Scientist: The target is the DUF2007 domain-containing protein from the Terrabacteria group.
Target sequence: MSDDIVFLMSAPNEPMARFWEQVLSDEGIPALVRPGGPGAGGWGSVATFAHDLFVRQSDLERAREIVADDDDQDVADP
Starting nanobody, numbered sequentially along the chain: QVQLQESGGGLVQAGGSLRLSCAASERTKGIILMGWFRQGPGKEREFAAAIGRKGGRHYYADSVKGRFTISRDNDKNTVYLQMNSLKPDDTAVYYCAALFRGKKPWDDTLLILYYWGQGTQVTVSS

Backbone model:
Amino acid sequence: MSDDIVFLMSAPNEPMARFWEQVLSDEGIPALVRPGGPGAGGWGSVATFAHDLFVRQSDLERAREIVADDDDQDVADP
Amino acid sequence: QVQLQESGGGLVQAGGSLRLSCAASERTKGIILMGWFRQGPGKEREFAAAIGRKGGRHYYADSVKGRFTISRDNDKNTVYLQMNSLKPDDTAVYYCAALFRGKKPWDDTLLILYYWGQGTQVTVSS
């Protein structure tokens, strides 16, 4: 079975990509950071080069949960 | 649309402490993380510390682990960075950041919106 490297997300610049790489690494998920092409990624791609993060397919769902966790939860947990 | 107000920077001797604060101008759902990045002389901006909306998740750059503590007020969009055992290498402009999940009609891509403060200077002298 292949455990290919797949796209996870784009970050607007390298410092933010390295930040997400560290977050994932602290959670036990290795990530690959590569510069995106012109116009790739989120806002500001022309003025700031987007950097893409890639993870193994087997880590993709967990990586998505880590990056998006608690983004809309206010007071649900004590 | 979010404004971030930083305070607490200054000059301190090596081994000293400072506490930075950052308040967001409005309460909004969708904040994923708030935190601090820093940019030292001749260096690229780098991550220092971040905390989740509810304060349960904490992340630190290796260079600050054990010396910096990030925290937040549960009732406010305010985060604090307690910086202890400061070294000259900690000299930098410290930027507060707030990271929001963008709205999507479908969920096949993650979109993160990034907001930055004006920065506050921290200078650590020997």
């Amino acid at each position: 079975m292949s455990d290919d490297i797949v796209f996870l997300m784009s970050a607007p610049n390298e410092p933010m990509a390295r930040f997400w790489e560290q977050v994932l690494s602290d959670e036990g998920i290795p990530a690959l950071v590569r510069p995106g092409g012109p116009g790739a990624g989120g806002w500001g791609s022309v003025a700031t080069f987007a950097h893409d993060l890639f993870v193994r397919q087997s880590d993709l769902e967990r990586a998505r949960e880590i990056v998006a966790d608690d983004d809309d939860q206010d007071v649900a947990d004590p | 649309q979010v404004q971030l107000q930083e305070s607490g920077g200054g000059l301190v001797q090596a081994g000293g402490s400072l506490r930075l604060s950052c308040a967001a101008s409005e309460r909004t759902k969708g904040i994923i993380l708030m935190g601090w990045f820093r940019q030292g002389p001749g260096k690229e901006r780098e991550f220092a510390a971040a905390i989740g909306r509810k304060g349960g998740r904490h992340y630190y750059a290796d260079s600050v682990k054990g010396r910096f503590t990030i925290s937040r007020d549960n009732d406010k969009n305010t985060v604090y960075l307690q910086m202890n055992s400061l070294k000259p290498d900690d000299t930098a402009v410290y930027y507060c950041a707030a990271l929001f999940r963008g709205k999507k009609p479908w969920d096949d891509t993650l979109l993160i919106l990034y907001y930055w403060g004006q920065g506050t200077q921290v200078t650590v002298s020997s």
The structures and the changes in binding discussed here are all computed by a model; none has been measured. Round one is L33Y, in CDR1. How does it fare?

Colleague: It is favored by the calculation, so Tyr33 enters the parent sequence. Leu33 packs against the target's Phe19 and Trp20. Tyr33 keeps the Trp20 contact and adds a hydrogen bond to the backbone of the target's Ile66. Tyrosine can pair an aromatic face with a polar hydroxyl, which probably suits this spot, greasy but with backbone within reach.

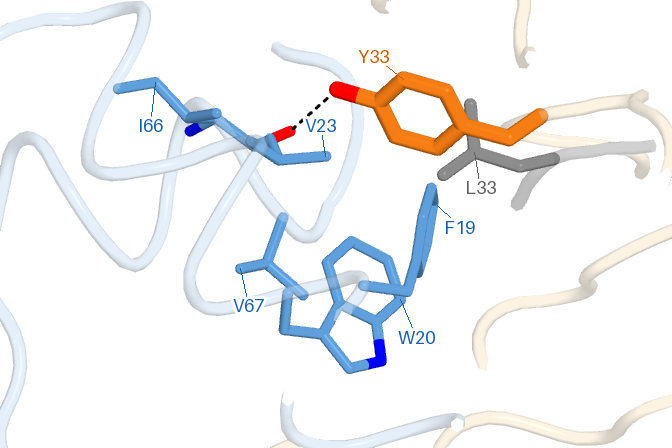
Close-up of L33Y, with the old side chain in gray, the new one in orange and target residues Phe19, Trp20, Val23, Ile66 and Val67 in blue. Each close-up shows one of several predicted models, with close polar atoms joined by dashes; the text counts only contacts that most of the models share.

Scientist: Next, I31V + I32V + K54R + L110V, which touches CDR1, CDR2 and CDR3.

Colleague: The set ranks worse, and the parent sequence stands. Position 31 has no steady contact before or after, and Val32 still reaches the target's Ala68. Lys54 packs on Asp70 and Asp71 of the target, whereas Arg54 makes only faint contact there. Leu110 touches the target's Leu8, Met9, Arg64 and Val67; Val110 keeps just the last two. The smaller valine may simply fill less space, but four substitutions arrive together, so the blame can't be assigned.

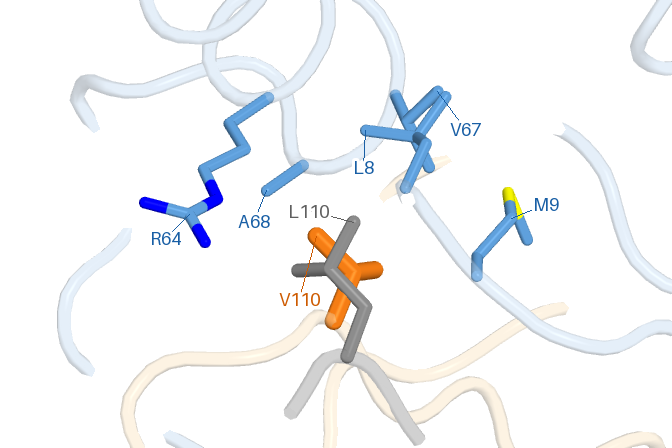
Close-up of L110V, with target residues Leu8, Met9, Arg64, Val67 and Ala68.

Scientist: Now three in CDR3: L99D + F100Y + I112V.

Colleague: Disfavored by the calculation; nothing carries forward. Leu99 sits on the target's Phe19 and Trp20, and Asp99 all but loses them. Val112 drops Ile112's contacts with Trp20 and Val67, while position 100 touches nothing steadily in either version. A charged aspartate is likely a poor match for two aromatic rings, though the round doesn't separate its effect from that of I112V.

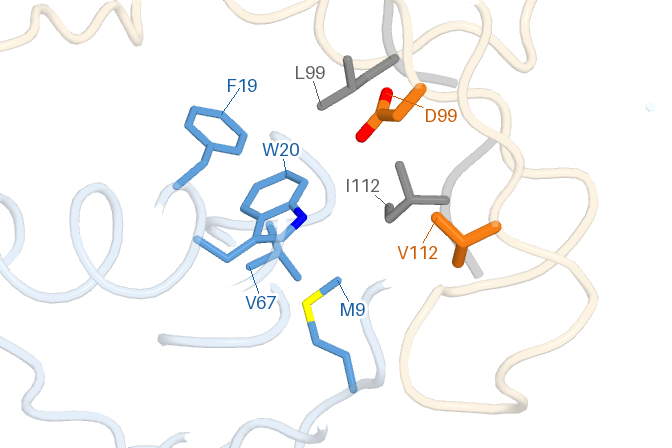
Close-up of L99D and I112V, with target residues Met9, Phe19, Trp20 and Val67.

Scientist: What about Y33I + R57K + L110Y, one in each CDR?

Colleague: This one ranks far worse, so the parent sequence is kept. Ile33 still packs on the target's Phe19 and Trp20 but gives up the hydrogen bond to Ile66's backbone. Lys57 trades Arg57's salt bridge with the target's Glu27 for one with Asp69. Tyr110 loses every contact Leu110 had. Tyrosine may be too bulky for that site, but the three changes remain tangled.

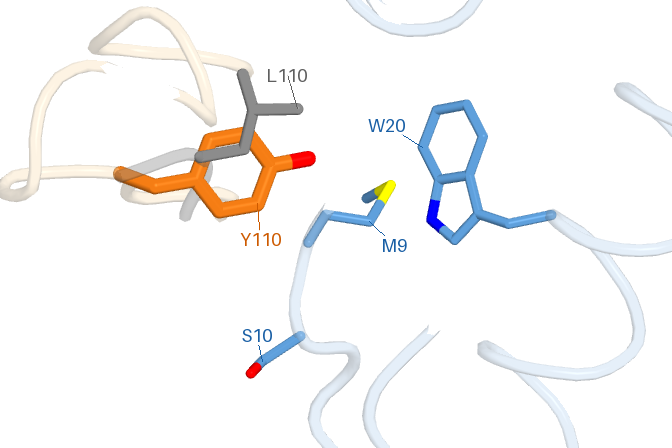
Close-up of L110Y, with the old binder laid onto the new pose and target residues Met9, Ser10 and Trp20.

Scientist: A single substitution in CDR3, then: I112F.

Colleague: On this parent sequence it is predicted to bind worse, and Ile112 stays. Phe112 keeps the target's Trp20 and gains Met9, but loses Val67. The whole pose also shifts: Ile32 leaves Ala68, Arg57 leaves Ile66 and Tyr59 stops packing on Glu27. The larger ring perhaps costs more in its surroundings than it earns locally.

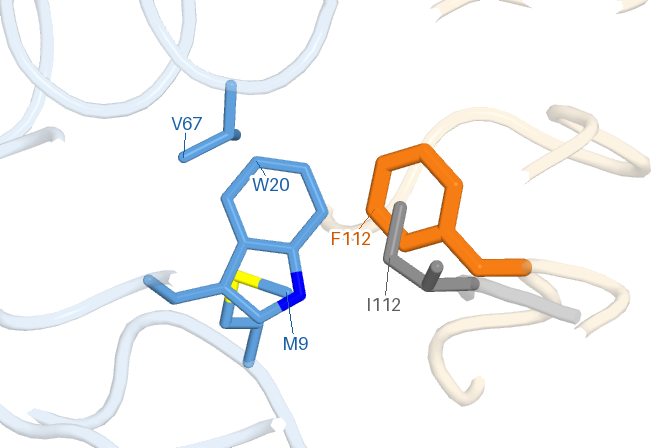
Close-up of I112F, with the old binder laid onto the new pose and target residues Met9, Trp20 and Val67.

Scientist: And G102I + D108E + Y115L, all in CDR3?

Colleague: The trio ranks worse and is dropped. Asp108 forms a salt bridge with the target's Arg64, and Glu108 doesn't, despite carrying the same charge; its extra length may place that charge badly. Ile102 only grazes Val75, and position 115 has no steady contact either way. Leu110 also moves, losing Leu8 and Met9 for Ala68. Which substitution matters most is unclear.

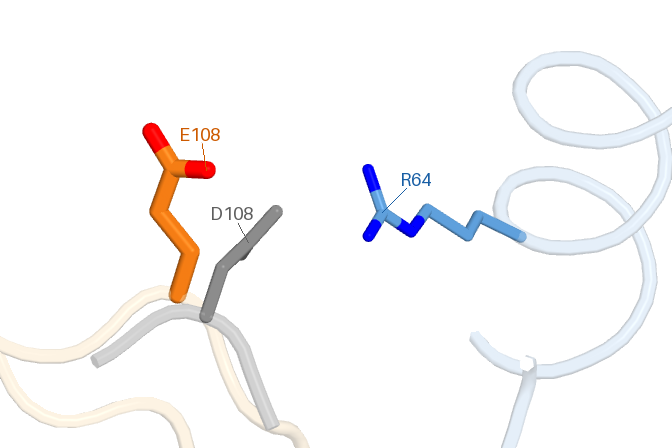
Close-up of D108E, with target residue Arg64.

Scientist: Same position, opposite charge: D108R alone.

Colleague: The calculation sees practically no difference, so Asp108 remains in the parent sequence. The salt bridge with the target's Arg64 is gone, and Arg108 now sits near that residue with a like charge. That ought to hurt, and the contacts don't explain why it doesn't.

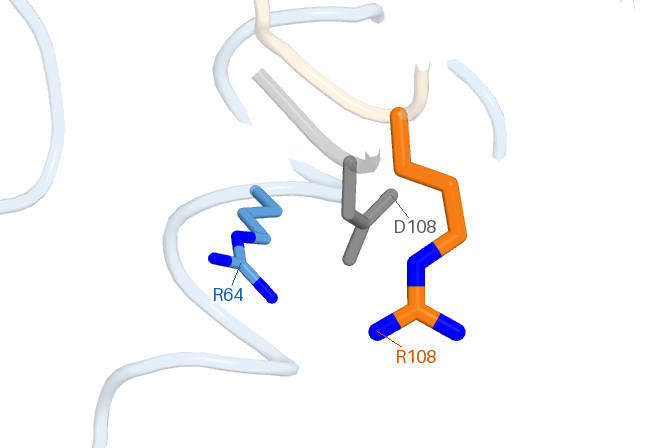
Close-up of D108R, with target residue Arg64.

Scientist: How about E26W + R57Y + Y115I, spread over the three CDRs?

Colleague: Far worse, by the prediction, and the parent sequence is unchanged. The model can't place this version reliably, so there are no new contacts to read. Before the change, Arg57 pairs with the target's Glu27 and packs on Ile66, while positions 26 and 115 touch nothing steadily. Losing the positive charge at 57 is a plausible cause, not an isolated one.

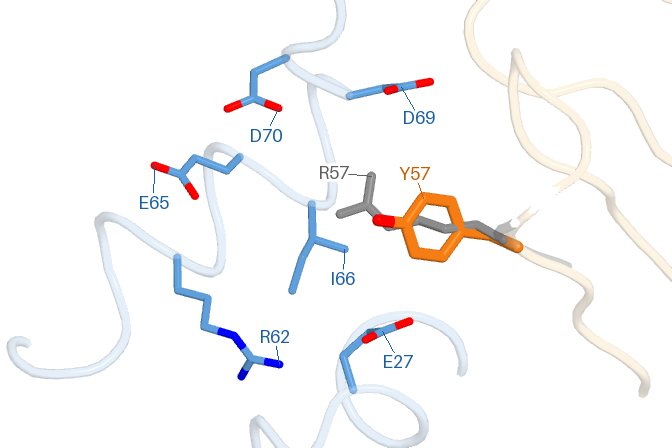
Close-up of R57Y, with target residues Glu27, Arg62, Glu65, Ile66, Asp69 and Asp70.

Scientist: Then I32L + K54R + R57F + D108Y.

Colleague: Strongly disfavored, and again without a dependable pose. In the parent sequence, Ile32 packs on the target's Ala68, Lys54 on Asp70 and Asp71, Arg57 pairs with Glu27, and Asp108 with Arg64. The set removes charge at both 57 and 108, which may weaken the polar edge of the interface. No single change can be singled out.

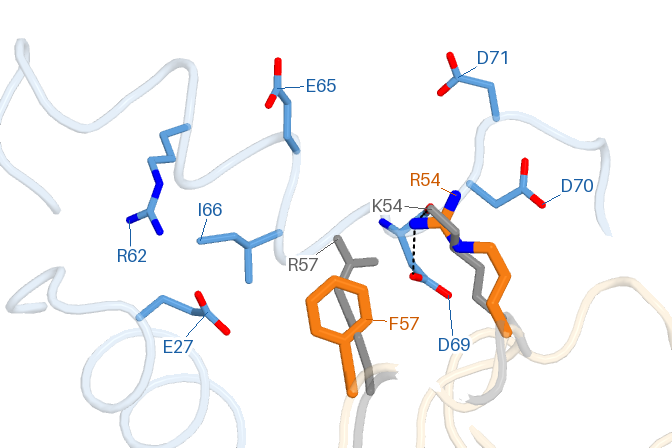
Close-up of K54R and R57F, with target residues Glu27, Arg62, Glu65, Ile66, Asp69, Asp70 and Asp71.

Scientist: Next is H58T + L99I + D108R + I112F, in CDR2 and CDR3.

Colleague: This set ranks better, and all four join the parent sequence. Ile99 keeps the target's Phe19 and Trp20 and adds Met16. Phe112 packs on Met9, Trp20 and Val67, holding the Val67 contact it lost when tried alone. Arg108 pairs with Glu61 and makes a backbone hydrogen bond to Arg64, and Thr58 merely brushes Asp26. I112F ranked worse alone and D108R neutral, so the gain presumably depends on L99I, H58T or the combination.

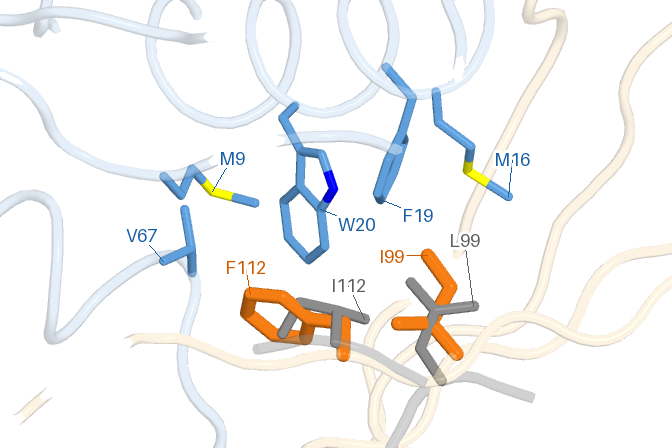
Close-up of I112F and L99I, with target residues Met9, Met16, Phe19, Trp20 and Val67.

Scientist: On that new parent sequence, T28I + K29T + R53K + R101P?

Colleague: It ranks worse and is left behind. Arg53, in CDR2, has a salt bridge with the target's Asp69 that Lys53 almost entirely loses. In CDR3, Pro101 gives up Arg101's packing on Ala68, and Arg108 loses its contacts with Glu61 and Arg64. The CDR1 positions, 28 and 29, contribute little before or after. Weaker charge pairing is a reasonable suspect, but the substitutions come as a group.

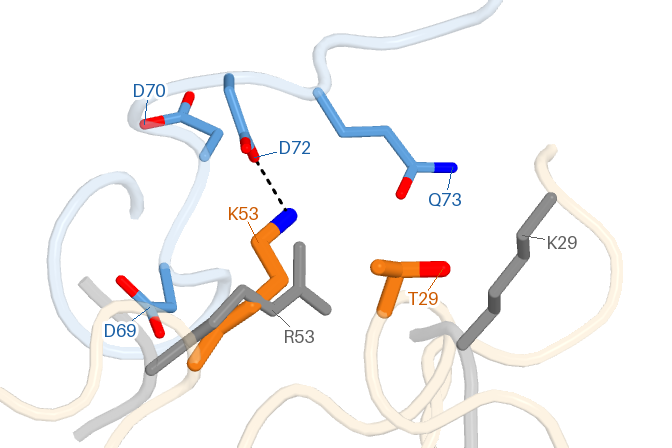
Close-up of R53K and K29T, with target residues Asp69, Asp70, Asp72 and Gln73.

Scientist: R53H + I99Y + L110Y?

Colleague: Predicted to bind far worse, so the parent sequence holds. His53 loses the salt bridge with the target's Asp69. Tyr99 keeps Trp20 but not Met16 or Phe19, and Tyr110 has no steady contact, just as in its earlier round. The pose shifts too. Bulk at 99 and 110 may be hard to accommodate, though the round can't apportion the loss.

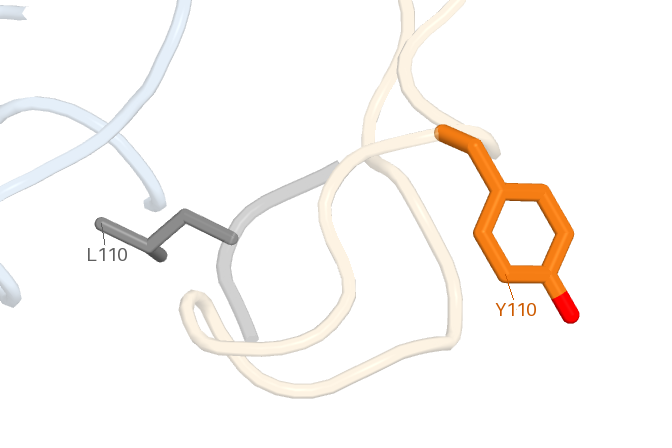
Close-up of L110Y, with the old binder laid onto the new pose and no target residue close enough to be drawn.

Scientist: Now Y33V + I99F + R108Y + Y114V.

Colleague: Far worse once more, with no trustworthy placement of the binder. What is at stake is clear from the parent sequence: Tyr33 and Tyr114 each combine packing with a hydrogen bond to the target, and Ile99 covers Met16, Phe19 and Trp20. Valine at 33 and 114 can't make those side-chain hydrogen bonds, which probably contributes.

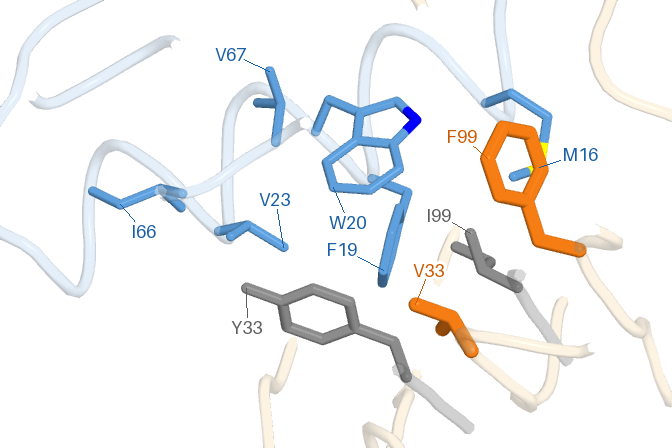
Close-up of Y33V and I99F, with target residues Met16, Phe19, Trp20, Val23, Ile66 and Val67.

Scientist: I32Q + G52N + L110P, again one per CDR?

Colleague: Favored by the calculation, and all three are carried forward. Gln32 hydrogen-bonds to the target's Asp69, both backbone and side chain, and Asn52 adds another hydrogen bond to Asp69. Pro110 swaps Leu110's four contacts for Ala68 alone. Arg108 loses its contacts with Glu61 and Arg64, while Lys104 gains packing on Ala68. Polar side chains facing an acidic residue are the likeliest source of the gain, but L110P isn't tested separately.

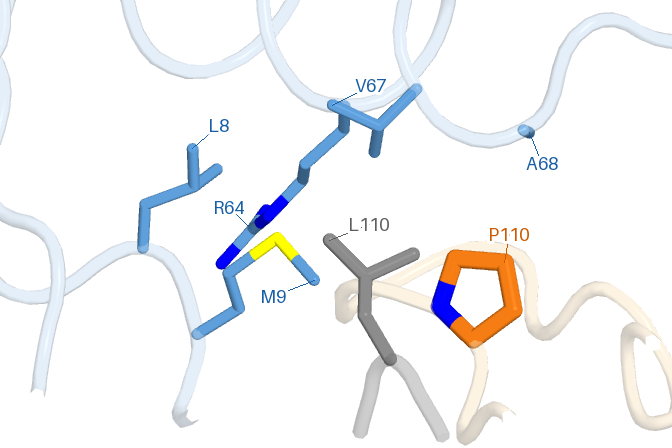
Close-up of L110P, with target residues Leu8, Met9, Arg64, Val67 and Ala68.

Scientist: With those in place, Y33F + F112R + Y114F?

Colleague: Much worse in the ranking; none is kept. Phe33 loses the hydrogen bond to Val67's backbone, and Phe114 loses both the hydrogen bond to the target's Trp20 and the packing on it. Arg112 abandons Met9, Trp20 and Val67, as a charged side chain plausibly would in a greasy patch. The pose shifts, and Asn52 loses Asp69. The three effects can't be told apart.

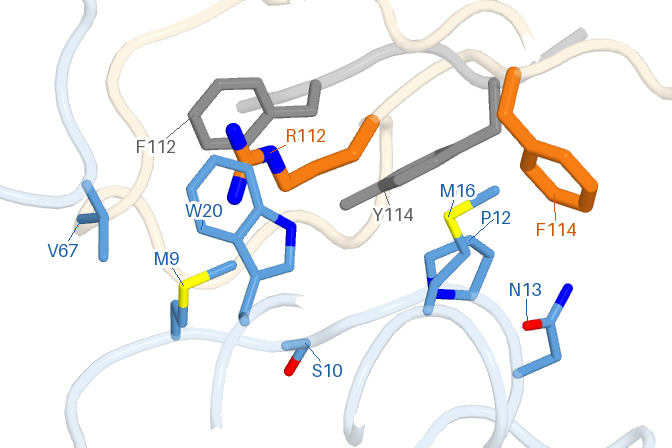
Close-up of Y114F and F112R, with target residues Met9, Ser10, Pro12, Asn13, Met16, Trp20 and Val67.

Scientist: K104D by itself, in CDR3?

Colleague: It ranks worse, and Lys104 stays. Lys104 has a salt bridge with the target's Glu65 and packs on Ala68 and Asp70; Asp104 keeps none of this. Here the cause is isolated to one position: a negative charge presumably sits badly beside acidic neighbors. Nearby hydrogen bonds from Asp107 and Thr109 disappear as well.

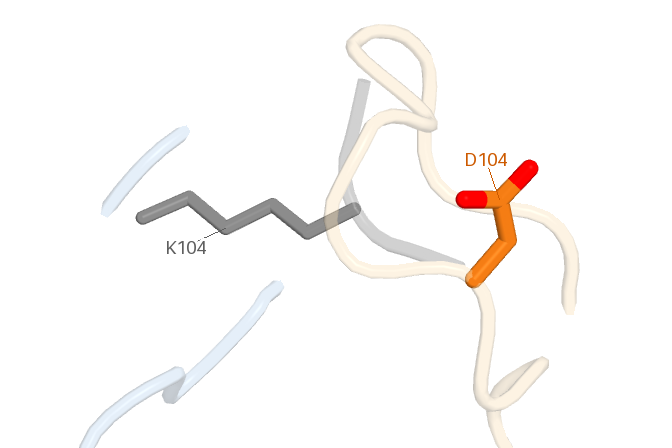
Close-up of K104D, with the old binder laid onto the new pose and no target residue close enough to be drawn.

Scientist: And Y114I, also alone?

Colleague: Far worse, with the binder no longer placed reliably. Tyr114 packs on the target's Pro12, Met16 and Trp20 and hydrogen-bonds to Trp20. Isoleucine is greasy but has neither ring nor hydroxyl, so greasiness alone seems insufficient here. The parent sequence is therefore the overall best: the one set by I32Q + G52N + L110P, predicted to bind far better than the starting nanobody.

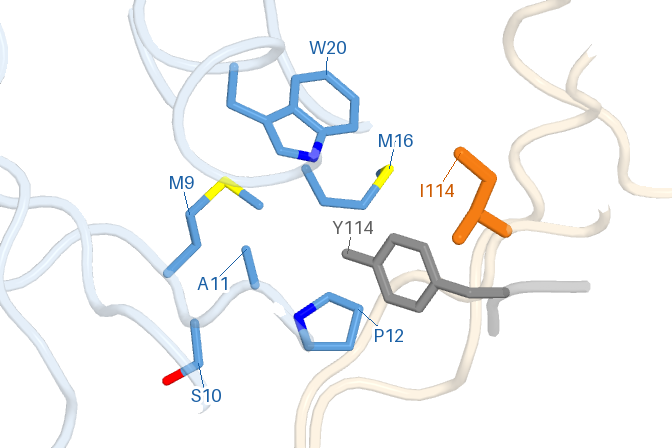
Close-up of Y114I, with target residues Met9, Ser10, Ala11, Pro12, Met16 and Trp20.

Best design: QVQLQESGGGLVQAGGSLRLSCAASERTKGIQYMGWFRQGPGKEREFAAAINRKGGRTYYADSVKGRFTISRDNDKNTVYLQMNSLKPDDTAVYYCAAIFRGKKPWDRTPLFLYYWGQGTQVTVSS

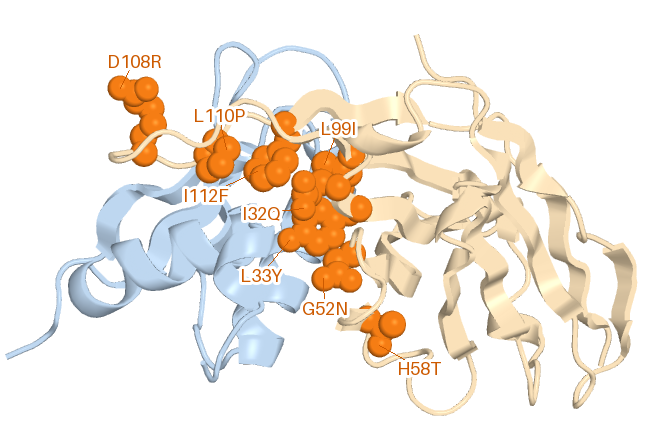
The whole final complex, with the target in pale blue, the binder in pale orange and the side chains that differ from the start as orange spheres.

Scientist: So what does this target want from a binder?

Colleague: The predictions favor two kinds of surface side by side. Around the target's Met9, Met16, Phe19, Trp20 and Val67, they favor greasy and aromatic side chains. Tyrosine at 33 and 114 has the best support: L33Y gains alone, Y114I fails alone, and every other replacement tried at either position sits in a losing set. At 99, isoleucine belongs to a winning set, while aspartate, tyrosine and phenylalanine all appear in losing ones. Phenylalanine at 112 depends on context, losing alone but winning in company.

Along the target's acidic stretch, from Glu65 through Asp69 to Asp74, the predictions favor positive or hydrogen-bonding side chains. Lys104 is backed by a single-substitution test. Gln32 and Asn52 come from a winning set, and Lys54 pairs with Asp74 in the best design, though its arginine swaps were never tested alone.

What to avoid is a negative charge at 104 and, more tentatively, charge at 99 or 112 and tyrosine at 110, where proline is in the best design. Position 108 is less clear: aspartate and arginine rank alike there, so a visible salt bridge is no guarantee of a predicted gain.